Target, a phosphoadenosine phosphosulphate reductase domain-containing protein: MTRIVCNFSAGAASAVATKLALQQYPDALIVCVWIKEEHPDNARFRADCEKWFGRDVTIIKDEKYGSSVREVWRRERFMKSRHGAPCTRIIKRAPLDKFAMPGDIQVIGYTADEPWRRDDWLERHPDMPILTPLIDAGLTKSDCLAMVERAGINLPEMYQLGFNNNNCIGCVKGGMGYWNRVRTHFPDDFAEIAAIQAAIGPSANLWVHGGKRISLLELPVDAGRHDEPLPDCSMLCELAERGYTA

Starting nanobody (VHH): QVQLVESGGGLVQPGGSLRLSCVASGFDALGFLIVVMGWFRQAPGKEREGLSLINVLGDDSTSYSDSVKGRFTISRDNAKNTVYLQMNSLKPEDTAVYYCVARMNFRGRYYLYWGQGTQVTVSS

The predicted pose of the binder on its target:
Amino acid sequence: MTRIVCNFSAGAASAVATKLALQQYPDALIVCVWIKEEHPDNARFRADCEKWFGRDVTIIKDEKYGSSVREVWRRERFMKSRHGAPCTRIIKRAPLDKFAMPGDIQVIGYTADEPWRRDDWLERHPDMPILTPLIDAGLTKSDCLAMVERAGINLPEMYQLGFNNNNCIGCVKGGMGYWNRVRTHFPDDFAEIAAIQAAIGPSANLWVHGGKRISLLELPVDAGRHDEPLPDCSMLCELAERGYTA
Amino acid sequence: QVQLVESGGGLVQPGGSLRLSCVASGFDALGFLIVVMGWFRQAPGKEREGLSLINVLGDDSTSYSDSVKGRFTISRDNAKNTVYLQMNSLKPEDTAVYYCVARMNFRGRYYLYWGQGTQVTVSS
């Protein structure tokens, strides 16, 4: 039996995409990868969405690293490369691959703000079927936020702190402005990640500033844009962005 | 396979009312999303005419042709994949075969599916 699988990332877009898919596929599976370093309020948001869906969400965990992105960085001794972030591959992709069955159809929260992402997927992966209900419905990220609130569900705390998505606290895909926001709101988390980066060494420095690669400890407090967007960290976004054959 | 089945047609007097139903089924053919559903009609010797559309994947926004605005109302039942057309103040010129239509997405391409039609006759 072919399965419809909703990838619920505890974000507004994935929540609305799941809700719309369930209207036409009421027996669809709903899966969420648990990540230790996500904001604790994500569990509350997930529970509220379960009530909204009328369905339980299946939680998938990585056992090897305890679902911890920071443990991945410590043990693998790198935080990001030109081939992507090891946390996404190890904590998200690998557990989802173990859950997957041949012929599964993925429901993807691509919004109408970014319709080229579906076109890119279809061009690169013509034999991997997906459903994109937000694009089909013409719903933007802003529409999804509004729909969640109209359902009586408080948005995740990360959104209320001014972050544009619900990635883990301290995402290596973020720029200097994003990381200054992390330092402001989560100084203990910032310090922990900075210590991990320092233990790895200069190869883990994330940005060029003033002509040299700098560490989190060297990050100027006024560097970057205060509203700098954070790229989506979903497994399917990583597959769409890969430029090589596995 | 996907099917659209209309019901509720028949004979009615001028000024009367009818309620048409359209049930979409066969979605066990996986990978389809219904985006829009609606109603068209075709009177003898005339071209097929669009009447009303409803966005079934989003906010239930609706549109109507000028010929039926104020007299016809489209609605749906999400739990049953069913759309309805409430037709009030019917006139002899509303006599036609009424067709349900659905616009669906399959693998990034949009397709239009039609029902078999149901006859509506407005006559004394």
């Amino acid at each position: 039996m072919t399965r419809i699988v909703c990838n619920f990332s505890a974000g507004a877009a994935s929540a609305v995409a799941t809700k719309l898919a369930l209207q036409q596929y009421p027996d669809a599976l709903i899966v969420c990868v648990w990540i230790k370093e996500e904001h604790p309020d994500n569990a509350r948001f997930r529970a509220d969405c379960e009530k909204w869906f009328g369905r339980d969400v299946t939680i998938i965990k990585d056992e090897k690293y305890g679902s911890s992105v920071r443990e991945v960085w410590r043990r693998e001794r790198f935080m990001k490369s030109r081939h992507g972030a090891p946390c996404t591959r190890i904590i998200k992709r690998a557990p989802l691959d173990k859950f997957a069955m041949p012929g599964d159809i993925q429901v993807i929260g691509y919004t109408a703000d970014e319709p080229w992402r579906r076109d890119d997927w279809l061009e690169r992966h013509p034999d991997m079927p997906i459903l994109t209900p937000l694009i089909d419905a013409g719903l933007t990220k802003s529409d999804c936020l509004a729909m969640v609130e109209r359902a009586g569900i408080n948005l995740p705390e990360m959104y209320q702190l001014g972050f544009n998505n619900n990635n883990c606290i301290g995402c290596v895909k973020g720029g200097m402005g994003y990381w200054n926001r992390v330092r402001t709101h989560f100084p203990d988390d910032f310090a922990e990640i900075a210590a991990i980066q320092a233990a790895i060494g200069p190869s883990a420095n994330l940005w060029v500033h003033g002509g040299k690669r700098i560490s989190l400890l060297e990050l100027p407090v006024d560097a970057g844009r205060h509203d700098e967007p954070l790229p989506d960290c979903s497994m399917l976004c990583e597959l769409a962005e890969r430029g090589y054959t596995a | 396979q996907v099917q659209l089945v209309e019901s509720g047609g028949g004979l009615v007097q001028p000024g009367g009312s009818l309620r048409l139903s359209c049930v979409a089924s066969g979605f066990d053919a996986l990978g389809f999303l219904i985006v829009v559903m609606g109603w068209f009609r075709q009177a003898p010797g005339k071209e097929r005419e669009g009447l009303s559309l409803i966005n079934v994947l989003g906010d239930d926004s609706t549109s109507y042709s000028d010929s039926v605005k104020g007299r016809f109302t489209i609605s749906r039942d999400n739990a049953k994949n069913t759309v309805y057309l409430q037709m009030n103040s019917l006139k002899p010129e509303d006599t036609a075969v009424y067709y349900c239509v659905a616009r669906m997405n399959f693998r990034g391409r949009y397709y239009l599916y039609w029902g078999q039609g149901t006859q509506v006759t407005v006559s004394s």

The site combines helical target residues, including Leu20, Gln24, Arg118, Pro133, Asp136 and Ala137, with Ile105 on a strand and the loop residues Tyr25 and Met128 to Leu131. Numbering runs sequentially along each chain and follows no antibody scheme. All structures and binding effects here are computed, not measured in a lab.

In the starting nanobody's CDR1, the backbones of Phe32 and Ile34 hydrogen-bond to target Tyr25 and Gln24, respectively. Binder Leu33 and Leu57 supply nonpolar contacts, while Asn105 and Tyr110 in CDR3 hydrogen-bond to target Asp136. Each variant is built on and compared with the best design so far, which I call the reference.

By the model's reckoning, the Leu33Tyr plus Leu57Trp variant is a far weaker binder than the reference. Leu33 in CDR1 rests against target Leu131 and Pro133, and Leu57 in CDR2 against target Leu20, Pro133, Asp136 and Ala137. With both aromatics in place, the nanobody cannot be positioned reliably. The rings may be too bulky for this patch, though either substitution could be responsible. Both leucines stay.

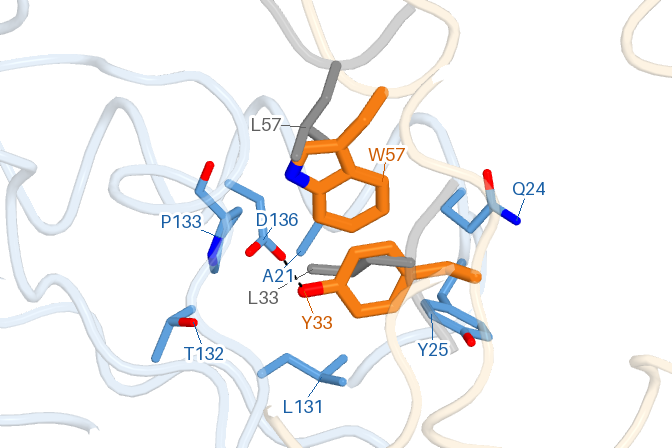
Leu33Tyr and Leu57Trp near target Tyr25, Leu131, Pro133 and Asp136, with old side chains in gray, new ones in orange and target residues in blue. The close-ups each come from a single predicted structure, whose polar contacts are dashed; the text goes by what most predictions agree on, which may be fewer bonds.

For Asn55Tyr with Asn105Trp, the predicted consequence is that binding worsens sharply. Asn55 in CDR2 has no consistent target contact, whereas Asn105 in CDR3 lies against target Asp136 and hydrogen-bonds to it. The variant yields no trustworthy complex. Replacing a small polar partner of that carboxylate with an indole is a plausible cause, but the tyrosine cannot be ruled out. Neither is kept.

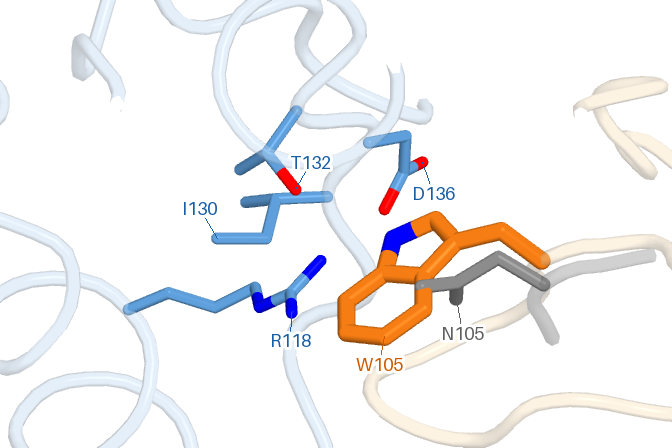
Asn105Trp, overlaid on the reference pose, with target Arg118, Ile130, Thr132 and Asp136.

My expectation from the modelling is that Gly31Glu greatly weakens binding. This CDR1 glycine only grazes target Tyr25, Ile105 and Leu131, and with glutamate no convincing binding mode emerges. Those neighbours are largely hydrophobic, so I infer that they offer little room for a long side chain or little compensation for burying its charge. Glycine stays.

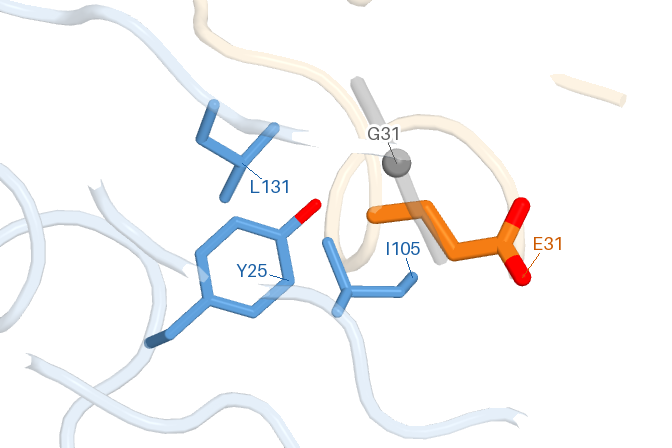
Gly31Glu, overlaid on the reference pose, with target Tyr25, Ile105 and Leu131.

The Asp28Arg plus Asn105Ser variant is computed to be a far stronger binder than the reference. In CDR1, Asp28 has no steady partner, but Arg28 hydrogen-bonds to the backbone of target Gln24 and lies against Tyr25. In CDR3, Ser105 keeps the hydrogen bond to target Asp136 without asparagine's packing. Target Tyr25 also gains a hydrogen bond from the backbone of binder Phe27 and contact with binder Leu33.

Arginine has reach and hydrogen-bond donors that aspartate lacks, which may help seat CDR1, although the gain belongs to the pair. This variant becomes the reference.

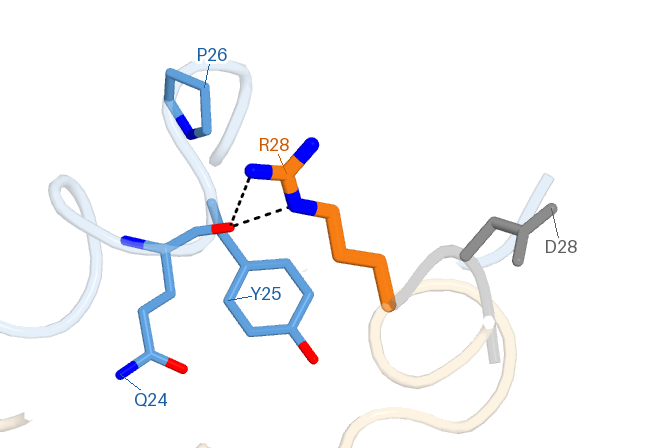
Asp28Arg beside target Gln24, Tyr25 and Pro26.

With Arg107Ser, the predicted result is that binding improves. Arg107 in CDR3 leans on target Pro129. Ser107 instead pairs backbone to backbone with target Ile130 and also hydrogen-bonds to that backbone through its side chain, while binder Phe106 settles onto target Ile105 and Pro129. A shorter residue probably lets the two loops draw together. Ser107 is carried into the new reference.

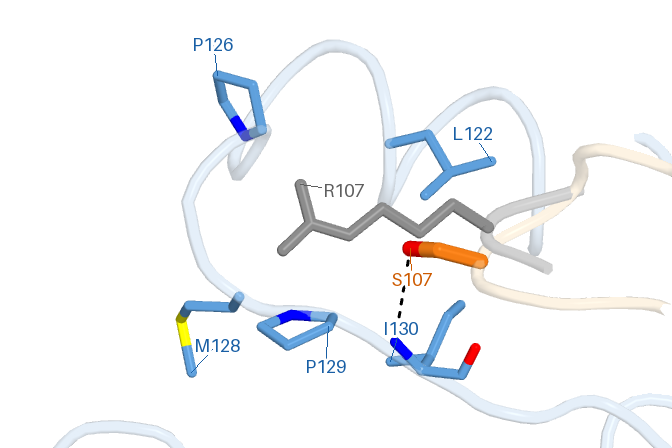
Arg107Ser with target Leu122, Met128, Pro129 and Ile130.

I expect from the calculation that Val56Ile leaves binding about unchanged. Val56 in CDR2 skims target Gln24, and isoleucine skims both Gln23 and Gln24. The extra carbon apparently buries too little surface to matter, and the reference keeps valine.

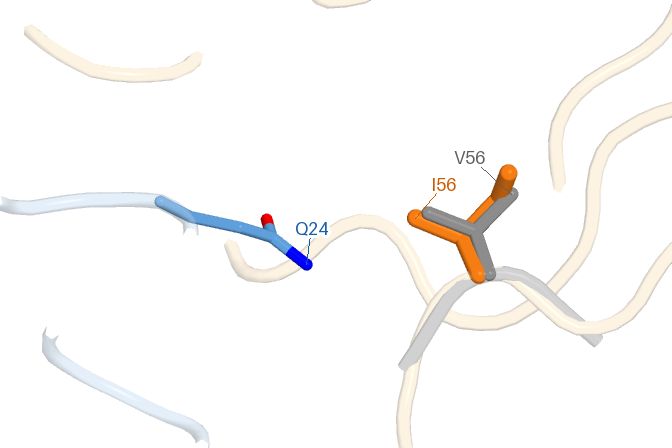
Val56Ile next to target Gln24.

By the model's estimate, the Arg28Thr plus Leu33Thr variant binds far more weakly than the reference. Binder Arg28 engages target Gln24 and Tyr25, and binder Leu33 covers target Tyr25, Leu131 and Pro133. The variant has no dependable pose to compare. Short, branched threonine may lack the reach for the first job and the hydrophobic surface for the second, but the effects cannot be separated. Both are dropped.

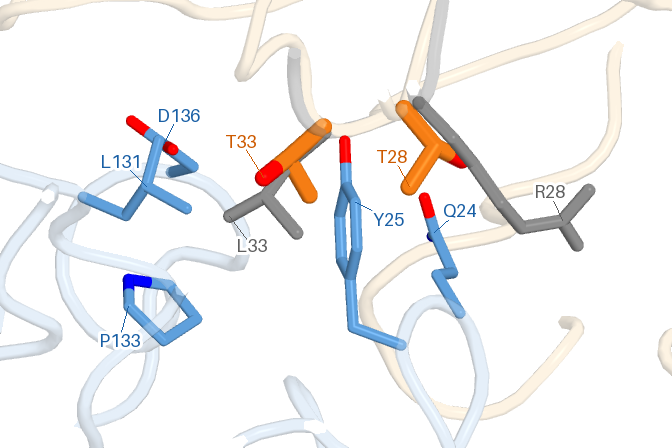
Arg28Thr and Leu33Thr, overlaid on the reference pose, with target Gln24, Tyr25, Leu131 and Pro133.

As for Arg28Gln, predicted binding holds. Glutamine reproduces arginine's hydrogen bond to the backbone of target Gln24 and its contact with Tyr25. That suggests a sufficiently long donor is enough at this CDR1 position, with no need for a positive charge. Arg28 remains in the reference.

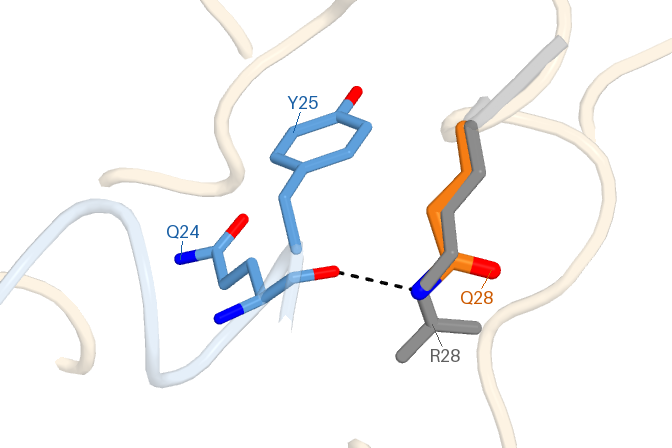
Arg28Gln with target Gln24 and Tyr25.

My reading of the prediction is that Leu112Asp makes little difference to binding. Neither residue at this CDR3 position makes lasting contact with the target, which probably explains why such a large chemical change is tolerated. It is not carried forward.

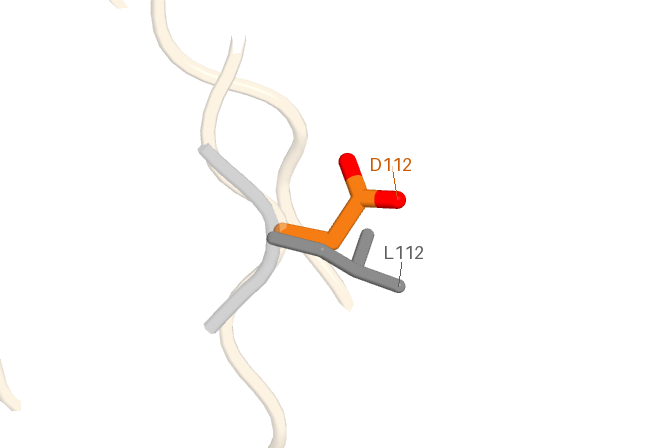
Leu112Asp, with no target residue close enough to draw.

The Leu33Phe plus Phe106Asn variant is modelled as a weaker binder than the reference. Phe33 keeps leucine's contacts and adds target Ala21 and Gln24. In CDR3, Asn106 touches target Leu131 but gives up the ring's hold on Ile105 and Pro129. Elsewhere, binder Leu57 loses target Ala137, and binder Tyr110 loses its hydrogen bond to target Arg118. Lost hydrophobic packing at 106 could be the cost, or the larger residue at 33 could be shifting the interface. The reference stands.

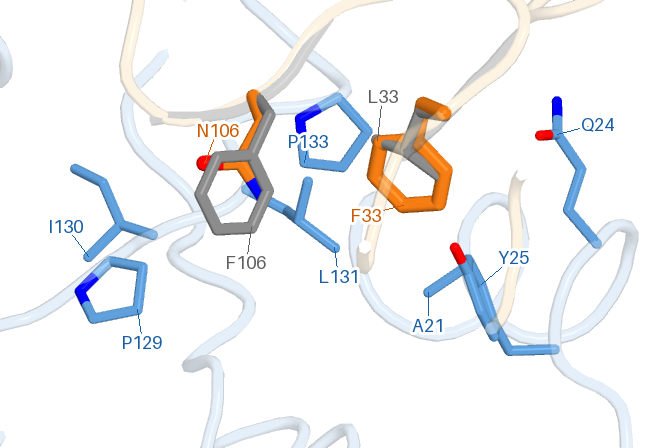
Leu33Phe and Phe106Asn among target Ala21, Gln24, Tyr25, Pro129, Leu131 and Pro133.

For Ser105Thr together with Ser107Asp, computed binding stays about level. Thr105 touches target Asp136 without serine's hydrogen bond. Asp107 preserves the hydrogen bonding to the backbone of target Ile130 and adds contact with Pro129. Binder Leu33 picks up target Gln24, while binder Tyr110 loses its bond to target Arg118. These gains and losses may cancel, or each may be minor. Both serines stay.

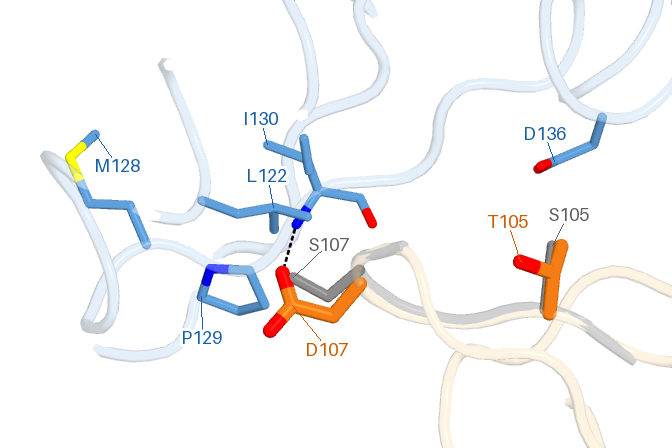
Ser105Thr and Ser107Asp with target Leu122, Pro129, Ile130 and Asp136.

Going by the prediction, I expect Gly31Asn with Phe106Met to weaken binding. Asn31 presses on target Ile4 and Ile105, which glycine only brushes, and Met106 retains target Ile105 and Pro129 while adding Leu131. However, the backbone hydrogen bond from binder Phe27 to target Tyr25 disappears. A side chain at 31 may displace CDR1, which would fit the Gly31Glu result, though methionine could contribute too. Neither is adopted.

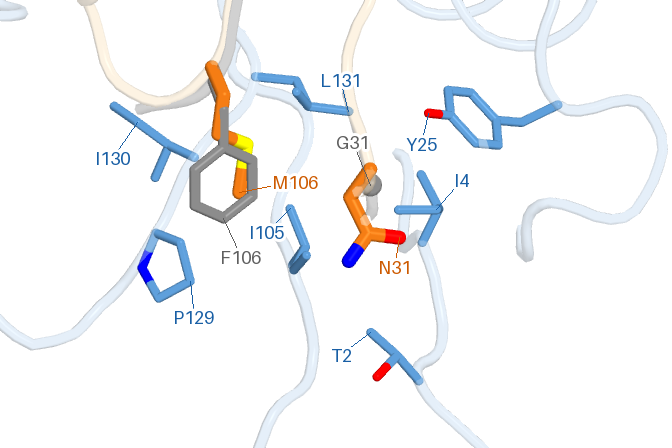
Gly31Asn and Phe106Met with target Ile4, Tyr25, Ile105, Pro129 and Leu131.

By the model's reckoning, the Asp60Gly plus Tyr110Lys variant is about as good a binder as the reference. Position 60 in CDR2 has no regular target contact either way. Tyr110 in CDR3 hydrogen-bonds to target Arg118 and Asp136, and lysine maintains no contact in its place. The contacts do not explain why that loss is tolerated. The reference is unchanged.

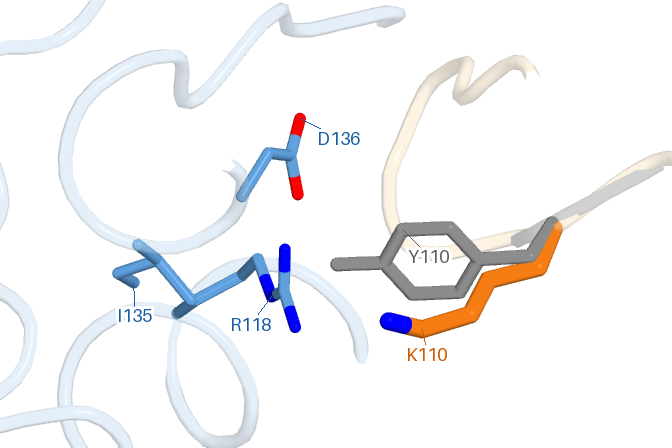
Tyr110Lys with target Arg118, Ile135 and Asp136.

In the case of Gly58Met, predicted binding holds. Gly58 in CDR2 is only just in reach of target Ala137, whereas methionine rests on Ala137 and Leu139, and binder Leu33 gains contact with target Gln24. Packing at the rim may only just repay the cost of ordering a flexible side chain. Glycine is retained.

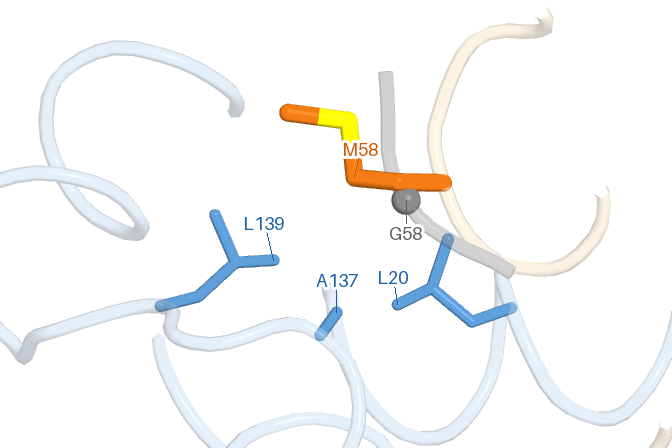
Gly58Met near target Leu20, Ala137 and Leu139.

The best design overall carries Asp28Arg, Asn105Ser and Arg107Ser. It has a confidently modelled interface and is predicted to bind far better than the starting nanobody.

Its sequence: QVQLVESGGGLVQPGGSLRLSCVASGFRALGFLIVVMGWFRQAPGKEREGLSLINVLGDDSTSYSDSVKGRFTISRDNAKNTVYLQMNSLKPEDTAVYYCVARMSFSGRYYLYWGQGTQVTVSS

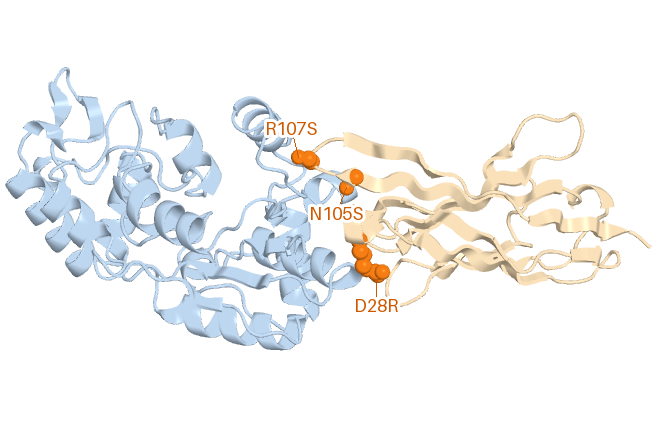
The whole final complex, with the target in pale blue, the binder in pale orange and the side chains that differ from the start as orange spheres.

Against this target, the predictions favor a CDR1 whose backbone hydrogen-bonds to target Gln24 and Tyr25, supported by a long donor, arginine or glutamine, at binder position 28. They favor glycine at 31 and leucines at 33 and 57 over the nonpolar patch around target Pro133, though the leucines are only replaced in paired substitutions.

In CDR3, they favor a small residue at 105, serine or threonine, beside target Asp136, and phenylalanine at 106 over target Ile105 and Pro129. Binder position 107 suits a short polar residue, such as serine or aspartate, that pairs with the backbone of target Ile130. Binder positions 56, 58, 60, 110 and 112 tolerate the substitutions tried without predicted benefit.

The clearest thing to avoid is glutamate at binder position 31. The paired variants also argue, less directly, against asparagine there, threonine at 28 or 33, aromatics at 33, 55, 57 or 105, and giving up the ring at 106. Touching more of the target does not by itself improve predicted binding, so preserve the backbone hydrogen bonds and the fit of the hydrophobic residues first.